A nanobody against a polymerase beta nucleotidyltransferase domain

The surface covered by the nanobody is made of strands near both ends of the target chain, with helices and loops around them, and it mixes exposed hydrophobic side chains with charged ones. The target is a polymerase beta nucleotidyltransferase domain-containing protein from Gammaproteobacteria, and the sequence shown may be one domain of it. All structures here are computed, and every verdict on binding rests on a prediction of the interface, with nothing measured.

Target sequence: MIDLRDKDENAIIKIAIQTLGNNAEVWAYGSRVNGSSHDASDLDLVIKTPSNNPLLAEQLTKFKLGLQESNIPINVQSLDWNAIPENFKKNILMNYVVLIGGN

Starting nanobody: QVQLVESGGGLVQPGGSLRLSCVASGFTVSTSDMNWFRQAPGKEREFVAGVIGIRGETYYADSVKGRFTVSRDDAKNTVYLQMNSLKPEDTGVYYCKRVSRRGVPALWGQGTQVTVSS

This is the structural model for those sequences.
Amino acid sequence: MIDLRDKDENAIIKIAIQTLGNNAEVWAYGSRVNGSSHDASDLDLVIKTPSNNPLLAEQLTKFKLGLQESNIPINVQSLDWNAIPENFKKNILMNYVVLIGGN
Amino acid sequence: QVQLVESGGGLVQPGGSLRLSCVASGFTVSTSDMNWFRQAPGKEREFVAGVIGIRGETYYADSVKGRFTVSRDDAKNTVYLQMNSLKPEDTGVYYCKRVSRRGVPALWGQGTQVTVSS
């Protein structure tokens, strides 16, 4: 499970659909997933797109701006899966929650 | 009720092969990310391989790349782990996991023992 208010999760899903398109997966990881979070903890997200449809820098920028302009009261960190090191990917894979599983 | 049941573990010599099965009940495997983990005695559970996302992409820990293959048979609602060129360090209990998503909690199987011994 994820330590995140339903309304904030719903807002993230809506913004992701609007900015990332239908094929992006959005995963949560870090303290809000592993049980070590507190009210001020960041929400850590990674965006995974199909290998034949890479995430554009413009899409990620629009997603981040959408989150910044929303009423979500916590800081949301967003990374592109294809731009992070393999050891970091390994750590995420140990414990993550799928917020958006793609279409 | 939902469950995952692993099978196919056993004792095998170094260089040998095993195929693990993870049969899902109460949900459709293609609706979730499905991962394999393993745990050796006295060590933390570690990621081995997975079928990631609805599109069926696979991902492997560096320690098993080229030796292990994960696959998913949607008609049988089963995830497989083909383990080739087994080494003693592959010894452990292998667990199948359904990754959590909104409204669907994580689910672990009970595990199947793999022992690689000369």

Residues are numbered sequentially along each chain, without an antibody numbering scheme. At the start, binder D33 in CDR1 hydrogen bonds to target Y96, and framework residues F37 and F47 rest on target M94 and L93. CDR2 covers target W27, K48 and P50, while CDR3 runs along the target strand at V97 and V98 and reaches the helix bearing E9. All changes are in the binder, and each variant is compared with the parent sequence, the best design up to that point.

The first variant combines R55F and Y59H in CDR2 with S100N in CDR3, and is predicted to impair binding. F55 gives up the arginine's hydrogen bond to target N23 but spreads over target N23, A24, E25, T49 and P50. H59 touches target K48 and W81, losing the tyrosine's hydrogen bond to E86 and its contact with L93. N100 keeps the serine's contacts. The three effects cannot be separated, and the parent sequence stays.

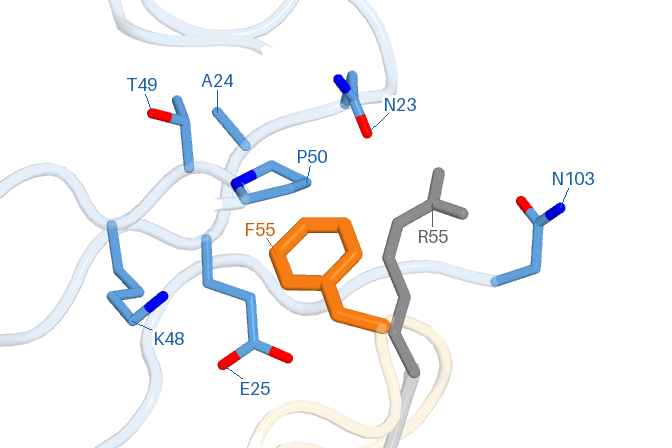
R55F near target N23, E25, T49 and P50, with the old side chain in gray, the new one in orange and target residues in blue. Each close-up shows one of several predicted models, with close polar atoms joined by dashes; the text follows the consensus of the predictions, so the two can differ.

With S100V, R102K and P105W, all in CDR3, predicted binding is much weaker. The model no longer places the binder reliably, so only the old contacts can be described. S100 shares a backbone hydrogen bond with target V98, and R102 forms a salt bridge with target E9, hydrogen bonds to N10 and lies against I13. P105 has no consistent partner. Any of the changes could have unsettled the loop, and none is kept.

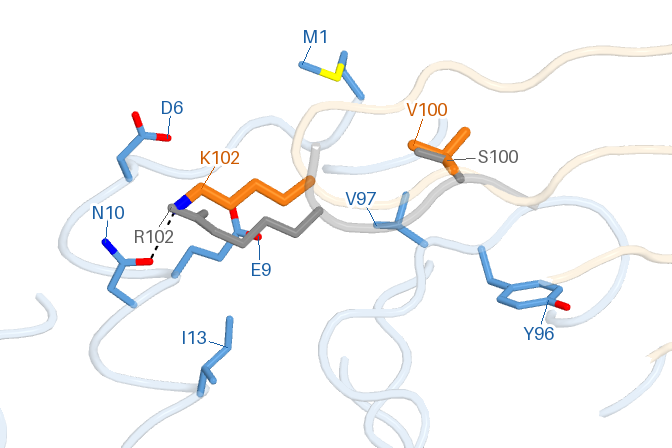
R102K and S100V near target E9, N10, I13 and V97.

N35D in CDR1, together with R55E and E57D in CDR2, makes the nanobody far less likely to bind, by the model. No dependable complex emerges. In the parent sequence, N35 only grazes target L93 and Y96, R55 meets target N23 and P50, and E57 pairs with target K48. Added negative charge may be unwelcome on a face that includes target E25, but that is a guess. The variant is dropped.

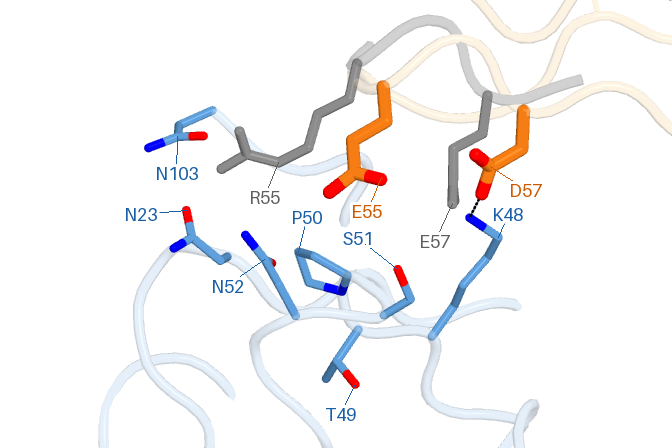
R55E and E57D near target N23, K48, P50 and S51.

R55F alone is predicted to improve binding. The hydrogen bond to target N23 goes and the contact with P50 remains. Aromatic rings stack well on proline, which may be worth more here than an exposed hydrogen bond from a flexible arginine. This variant becomes the parent sequence, and it suggests that the first variant's loss came from Y59H, S100N or the combination.

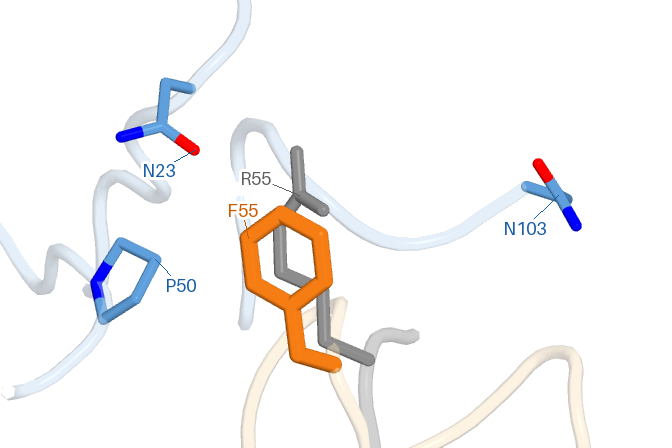
R55F near target N23 and P50.

Changing I52L, I54S and F55G together in CDR2 is predicted to impair binding severely. L52 keeps target W27 but trades K48 for E25. Where I54 lies against target N23, E25 and G101, with a backbone hydrogen bond to E25, S54 moves to target G102 and N103 at the chain's end. G55 has no side chain to cover target P50. Binder E57 and Y59 also lose their hydrogen bonds to target S51 and E86, although Y59 gains one to Y96. Removing so much hydrophobic surface probably loosens the loop, and the changes are discarded.

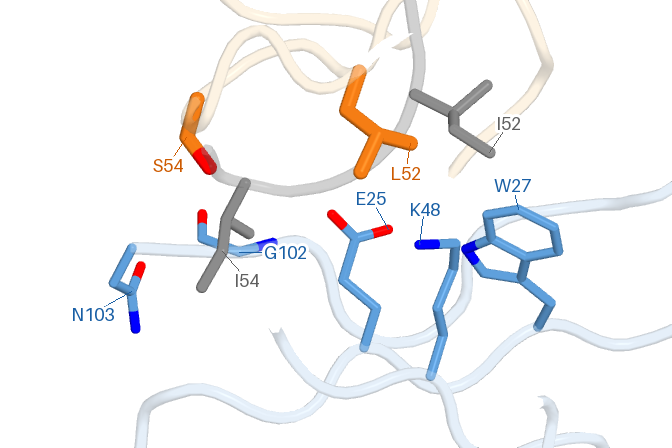
I54S and I52L near target E25, W27, K48, G102 and N103, with the old binder laid onto the new pose.

For S100A in CDR3, predicted binding is stronger. Alanine touches target V97 and hydrogen bonds through its backbone to V98 just as serine does, so the contacts do not explain the gain. A methyl group may simply suit the neighboring valine better than a hydroxyl. A100 is carried forward.

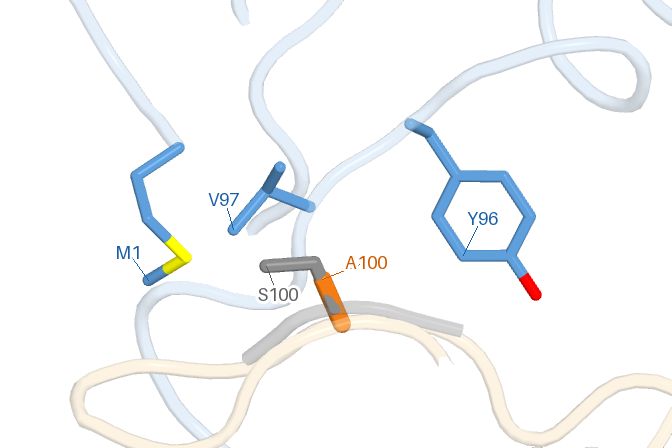
S100A near target M1, Y96 and V97.

I52D leaves the binder much less likely to bind, by the model. Isoleucine lies against target W27 and K48. Aspartate makes a salt bridge with K48, but leaves W27 and brings its charge close to target E25. Repulsion and the cost of stripping water from a carboxylate probably outweigh both the salt bridge and a new hydrogen bond from binder Y59 to target K48. I52 is retained.

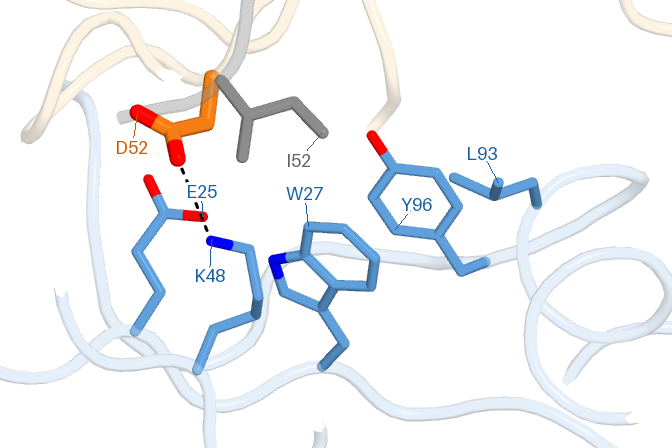
I52D near target E25, W27 and K48.

Predicted binding is also far weaker with E57L. The CDR2 glutamate forms a salt bridge with target K48, touches P50 and hydrogen bonds to both the side chain and backbone of S51. Leucine can make none of these polar interactions, and the model finds no convincing placement for the binder. E57 appears to be an anchor, and it stays.

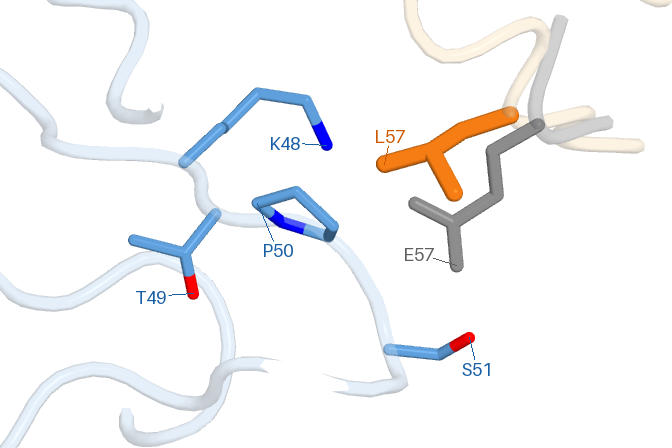
E57L near target K48, T49, P50 and S51.

The combination of I54L and Y59I in CDR2 with R101M in CDR3 is predicted to improve binding. I54 touches only target G102 in the current parent sequence, whereas L54 also covers target N23, A24, E25 and G101 and makes a backbone hydrogen bond to E25, much as I54 did in an earlier model. I59 gives up target W81, K89 and the hydrogen bond to E86, keeping L93 and adding K48. M101, like the arginine, rests on target V98, and binder F55 extends to target K48 and T49. Closer hydrophobic packing is a plausible cause, though no single change can be credited. All three enter the parent sequence.

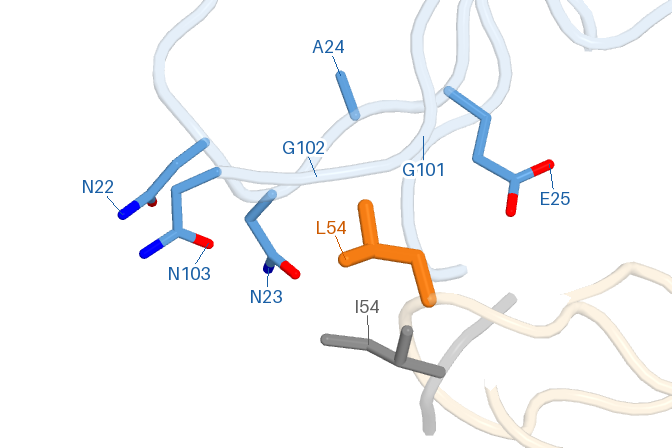
I54L near target N23, A24, E25, G101 and G102.

F55H in CDR2, with R102K and G103D in CDR3, is predicted to impair binding greatly. H55 keeps target P50 but loses K48 and T49. K102 forms salt bridges with target D6 and E9, yet lacks the arginine's contact with I13, its hydrogen bond to N10 and its backbone bond to V98. Preserving a charge evidently need not preserve the interactions around it. D103, like glycine, only brushes target M1. The variant is set aside.

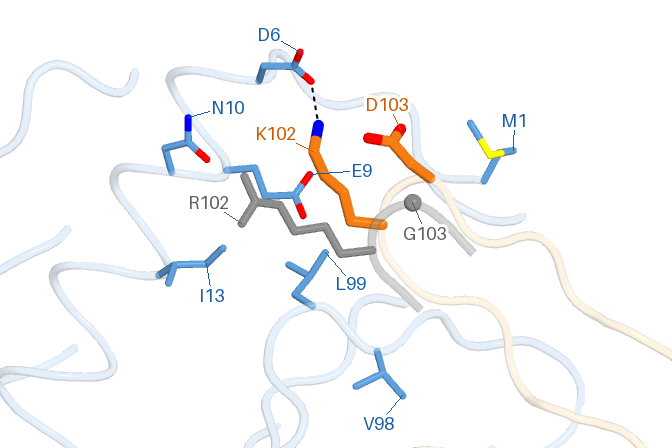
R102K and G103D near target D6, E9, N10, I13 and V98.

G103D by itself leaves predicted binding about the same. The position remains at the fringe, near target M1, and the loss of binder M101's contact with target V98 has no evident cost. This points to F55H, R102K or both as the likely source of the preceding loss. The parent sequence keeps G103.

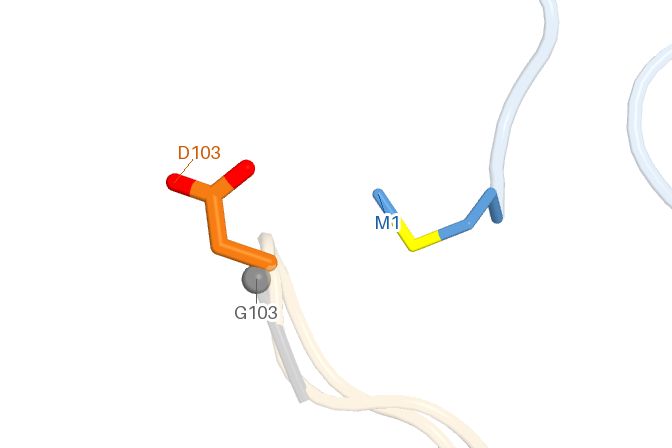
G103D near target M1.

With F55L, the nanobody is less likely to bind, by the model. Leucine reaches target P50 but not K48 or T49, and the neighboring binder L54 loses target N23, A24 and its backbone hydrogen bond to E25. Hydrophobicity alone seems insufficient: the broad phenyl ring may also hold this part of CDR2 in position. F55 remains.

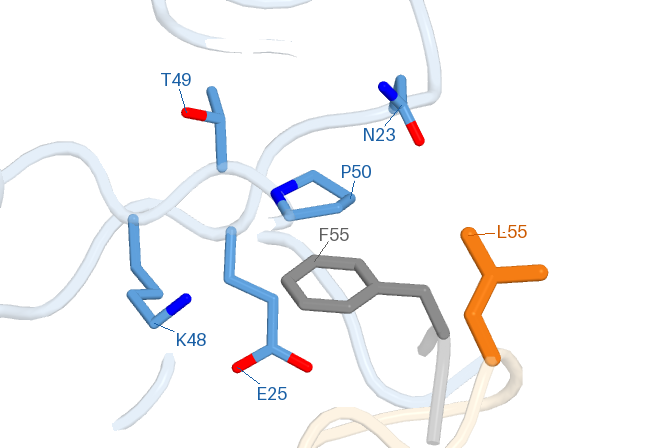
F55L near target N23, E25, K48, T49 and P50.

G53E in CDR2 makes no clear difference to predicted binding. Glycine has little contact with target E25. Glutamate adds a backbone hydrogen bond to it and another hydrogen bond to the backbone of target G102, but puts like charges close together. Contacts also shift at binder I52, L54 and F55. Gains and losses may cancel, and the change is not adopted.

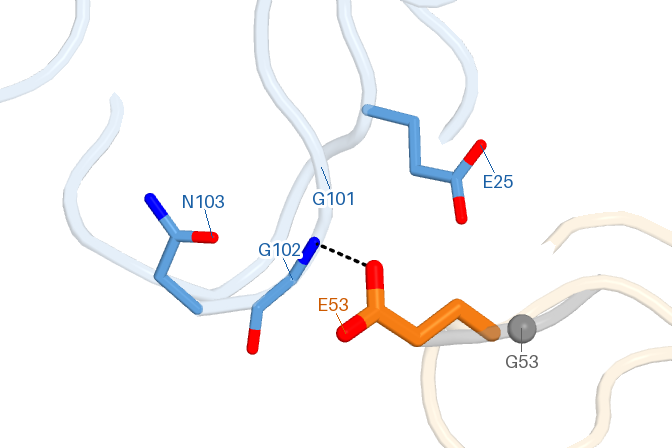
G53E near target E25, G101, G102 and N103.

Predicted binding is essentially unchanged by V99M in CDR3. Both side chains lie against target Y96, and the longer methionine finds no new partner. The position seems to accept either hydrophobic shape, and V99 is kept.

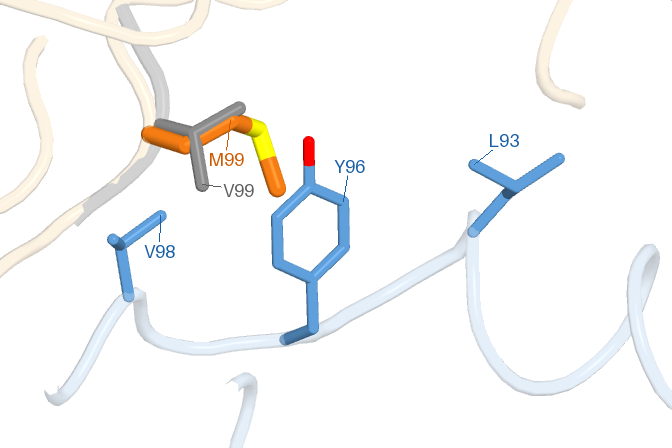
V99M near target L93, Y96 and V98.

The G103S variant is about as likely to bind as the parent sequence, by the model. Serine hardly reaches target M1, and binder M101 again loses target V98 without apparent penalty. As with aspartate, the side chain seems too peripheral to matter, so glycine stays.

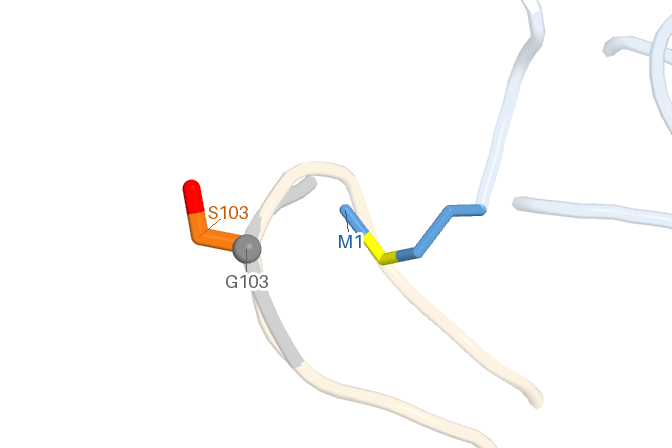
G103S near target M1.

I52V has little effect on predicted binding. Isoleucine touches target E25 and W27 in the current parent sequence, while the shorter valine touches E25 and K48. Contact with W27 thus appears dispensable when the side chain remains compact and nonpolar. With no gain, I52 is retained.

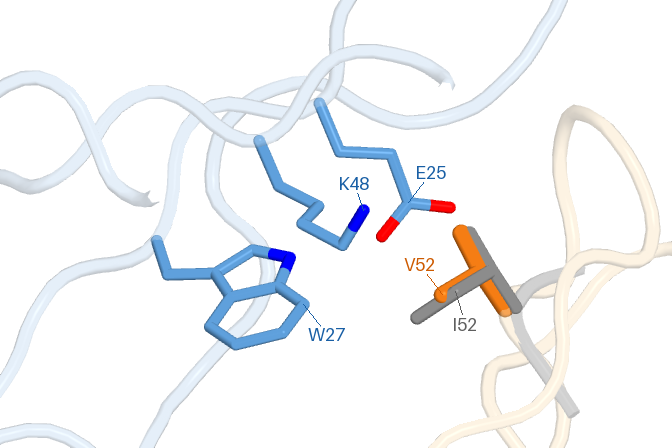
I52V near target E25, W27 and K48.

For I52K, predicted binding is far weaker. Lysine keeps target W27 and hydrogen bonds to Y96, but forms no salt bridge with E25. Binder D33, L54 and F55 lose their packing against target Y96, G101 and K48, respectively, though F55 gains N23. Since aspartate also fares poorly, this site between acidic and basic target residues probably disfavors either charge. The change is rejected.

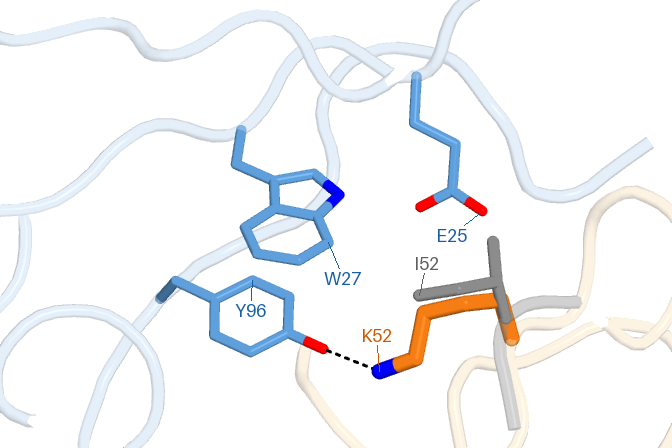
I52K near target E25, W27 and Y96.

E57D leaves predicted binding roughly level. The shorter acid loses some packing against target S51 but keeps the salt bridge with K48, the contact with P50 and the hydrogen bonds to S51. Set beside E57L, this suggests that the carboxylate matters more than its reach. It also makes N35D or R55E the likelier cause of the third variant's loss, although the parent sequence was different then. E57 stays.

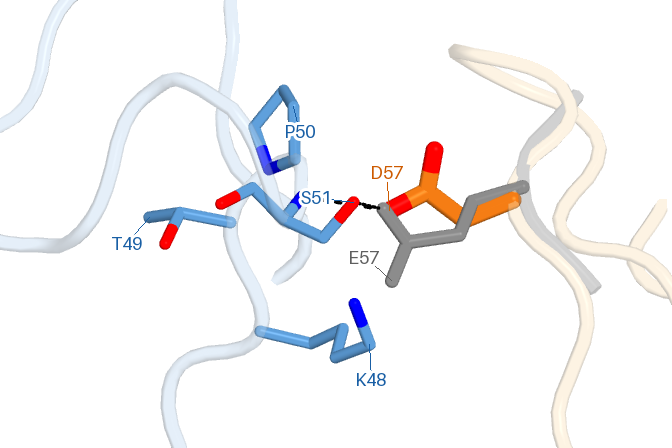
E57D near target K48, P50 and S51.

The best design overall carries I54L, R55F, Y59I, S100A and R101M. Its predicted binding is much stronger than that of the starting nanobody, and its interface is modelled with confidence.

Final nanobody: QVQLVESGGGLVQPGGSLRLSCVASGFTVSTSDMNWFRQAPGKEREFVAGVIGLFGETIYADSVKGRFTVSRDDAKNTVYLQMNSLKPEDTGVYYCKRVAMRGVPALWGQGTQVTVSS

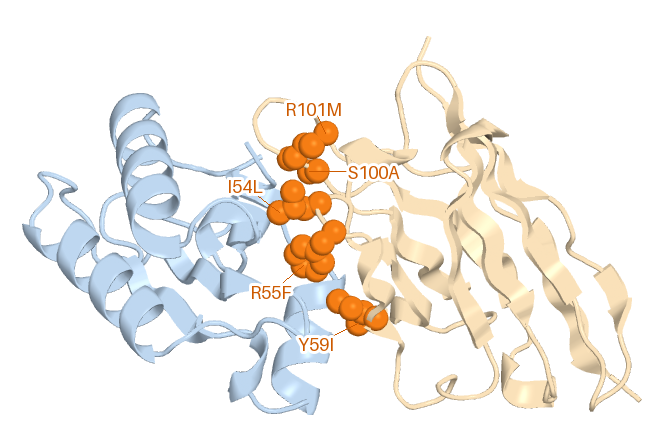
The final complex, with the target in pale blue, the binder in pale orange and the side chains that differ from the start as orange spheres.

Against this target, the predictions favor a largely hydrophobic CDR2 with an acidic anchor. Binder position 52 does best with a compact nonpolar side chain, isoleucine or valine, near target E25 and W27. Position 55 favors phenylalanine over target P50, and position 57 glutamate or aspartate to engage target K48 and S51. Leucine at 54 and isoleucine at 59 fit this picture, though they were tested only together and with M101.

In CDR3, the predictions favor alanine at 100 beside target V97, with the backbone bonded to V98, and accept valine or methionine at 99 against target Y96. R102 is worth keeping for its reach across target E9, N10 and I13, although its replacement was never tested alone. Binder D33, F37 and F47 contact target Y96, M94 and L93 but were never varied, while positions 53 and 103 tolerate the changes tried. The things to avoid, by the model, are a charge of either sign at 52, loss of the acid at 57, replacement of the phenyl ring at 55, and stripping several hydrophobic side chains from CDR2 at once.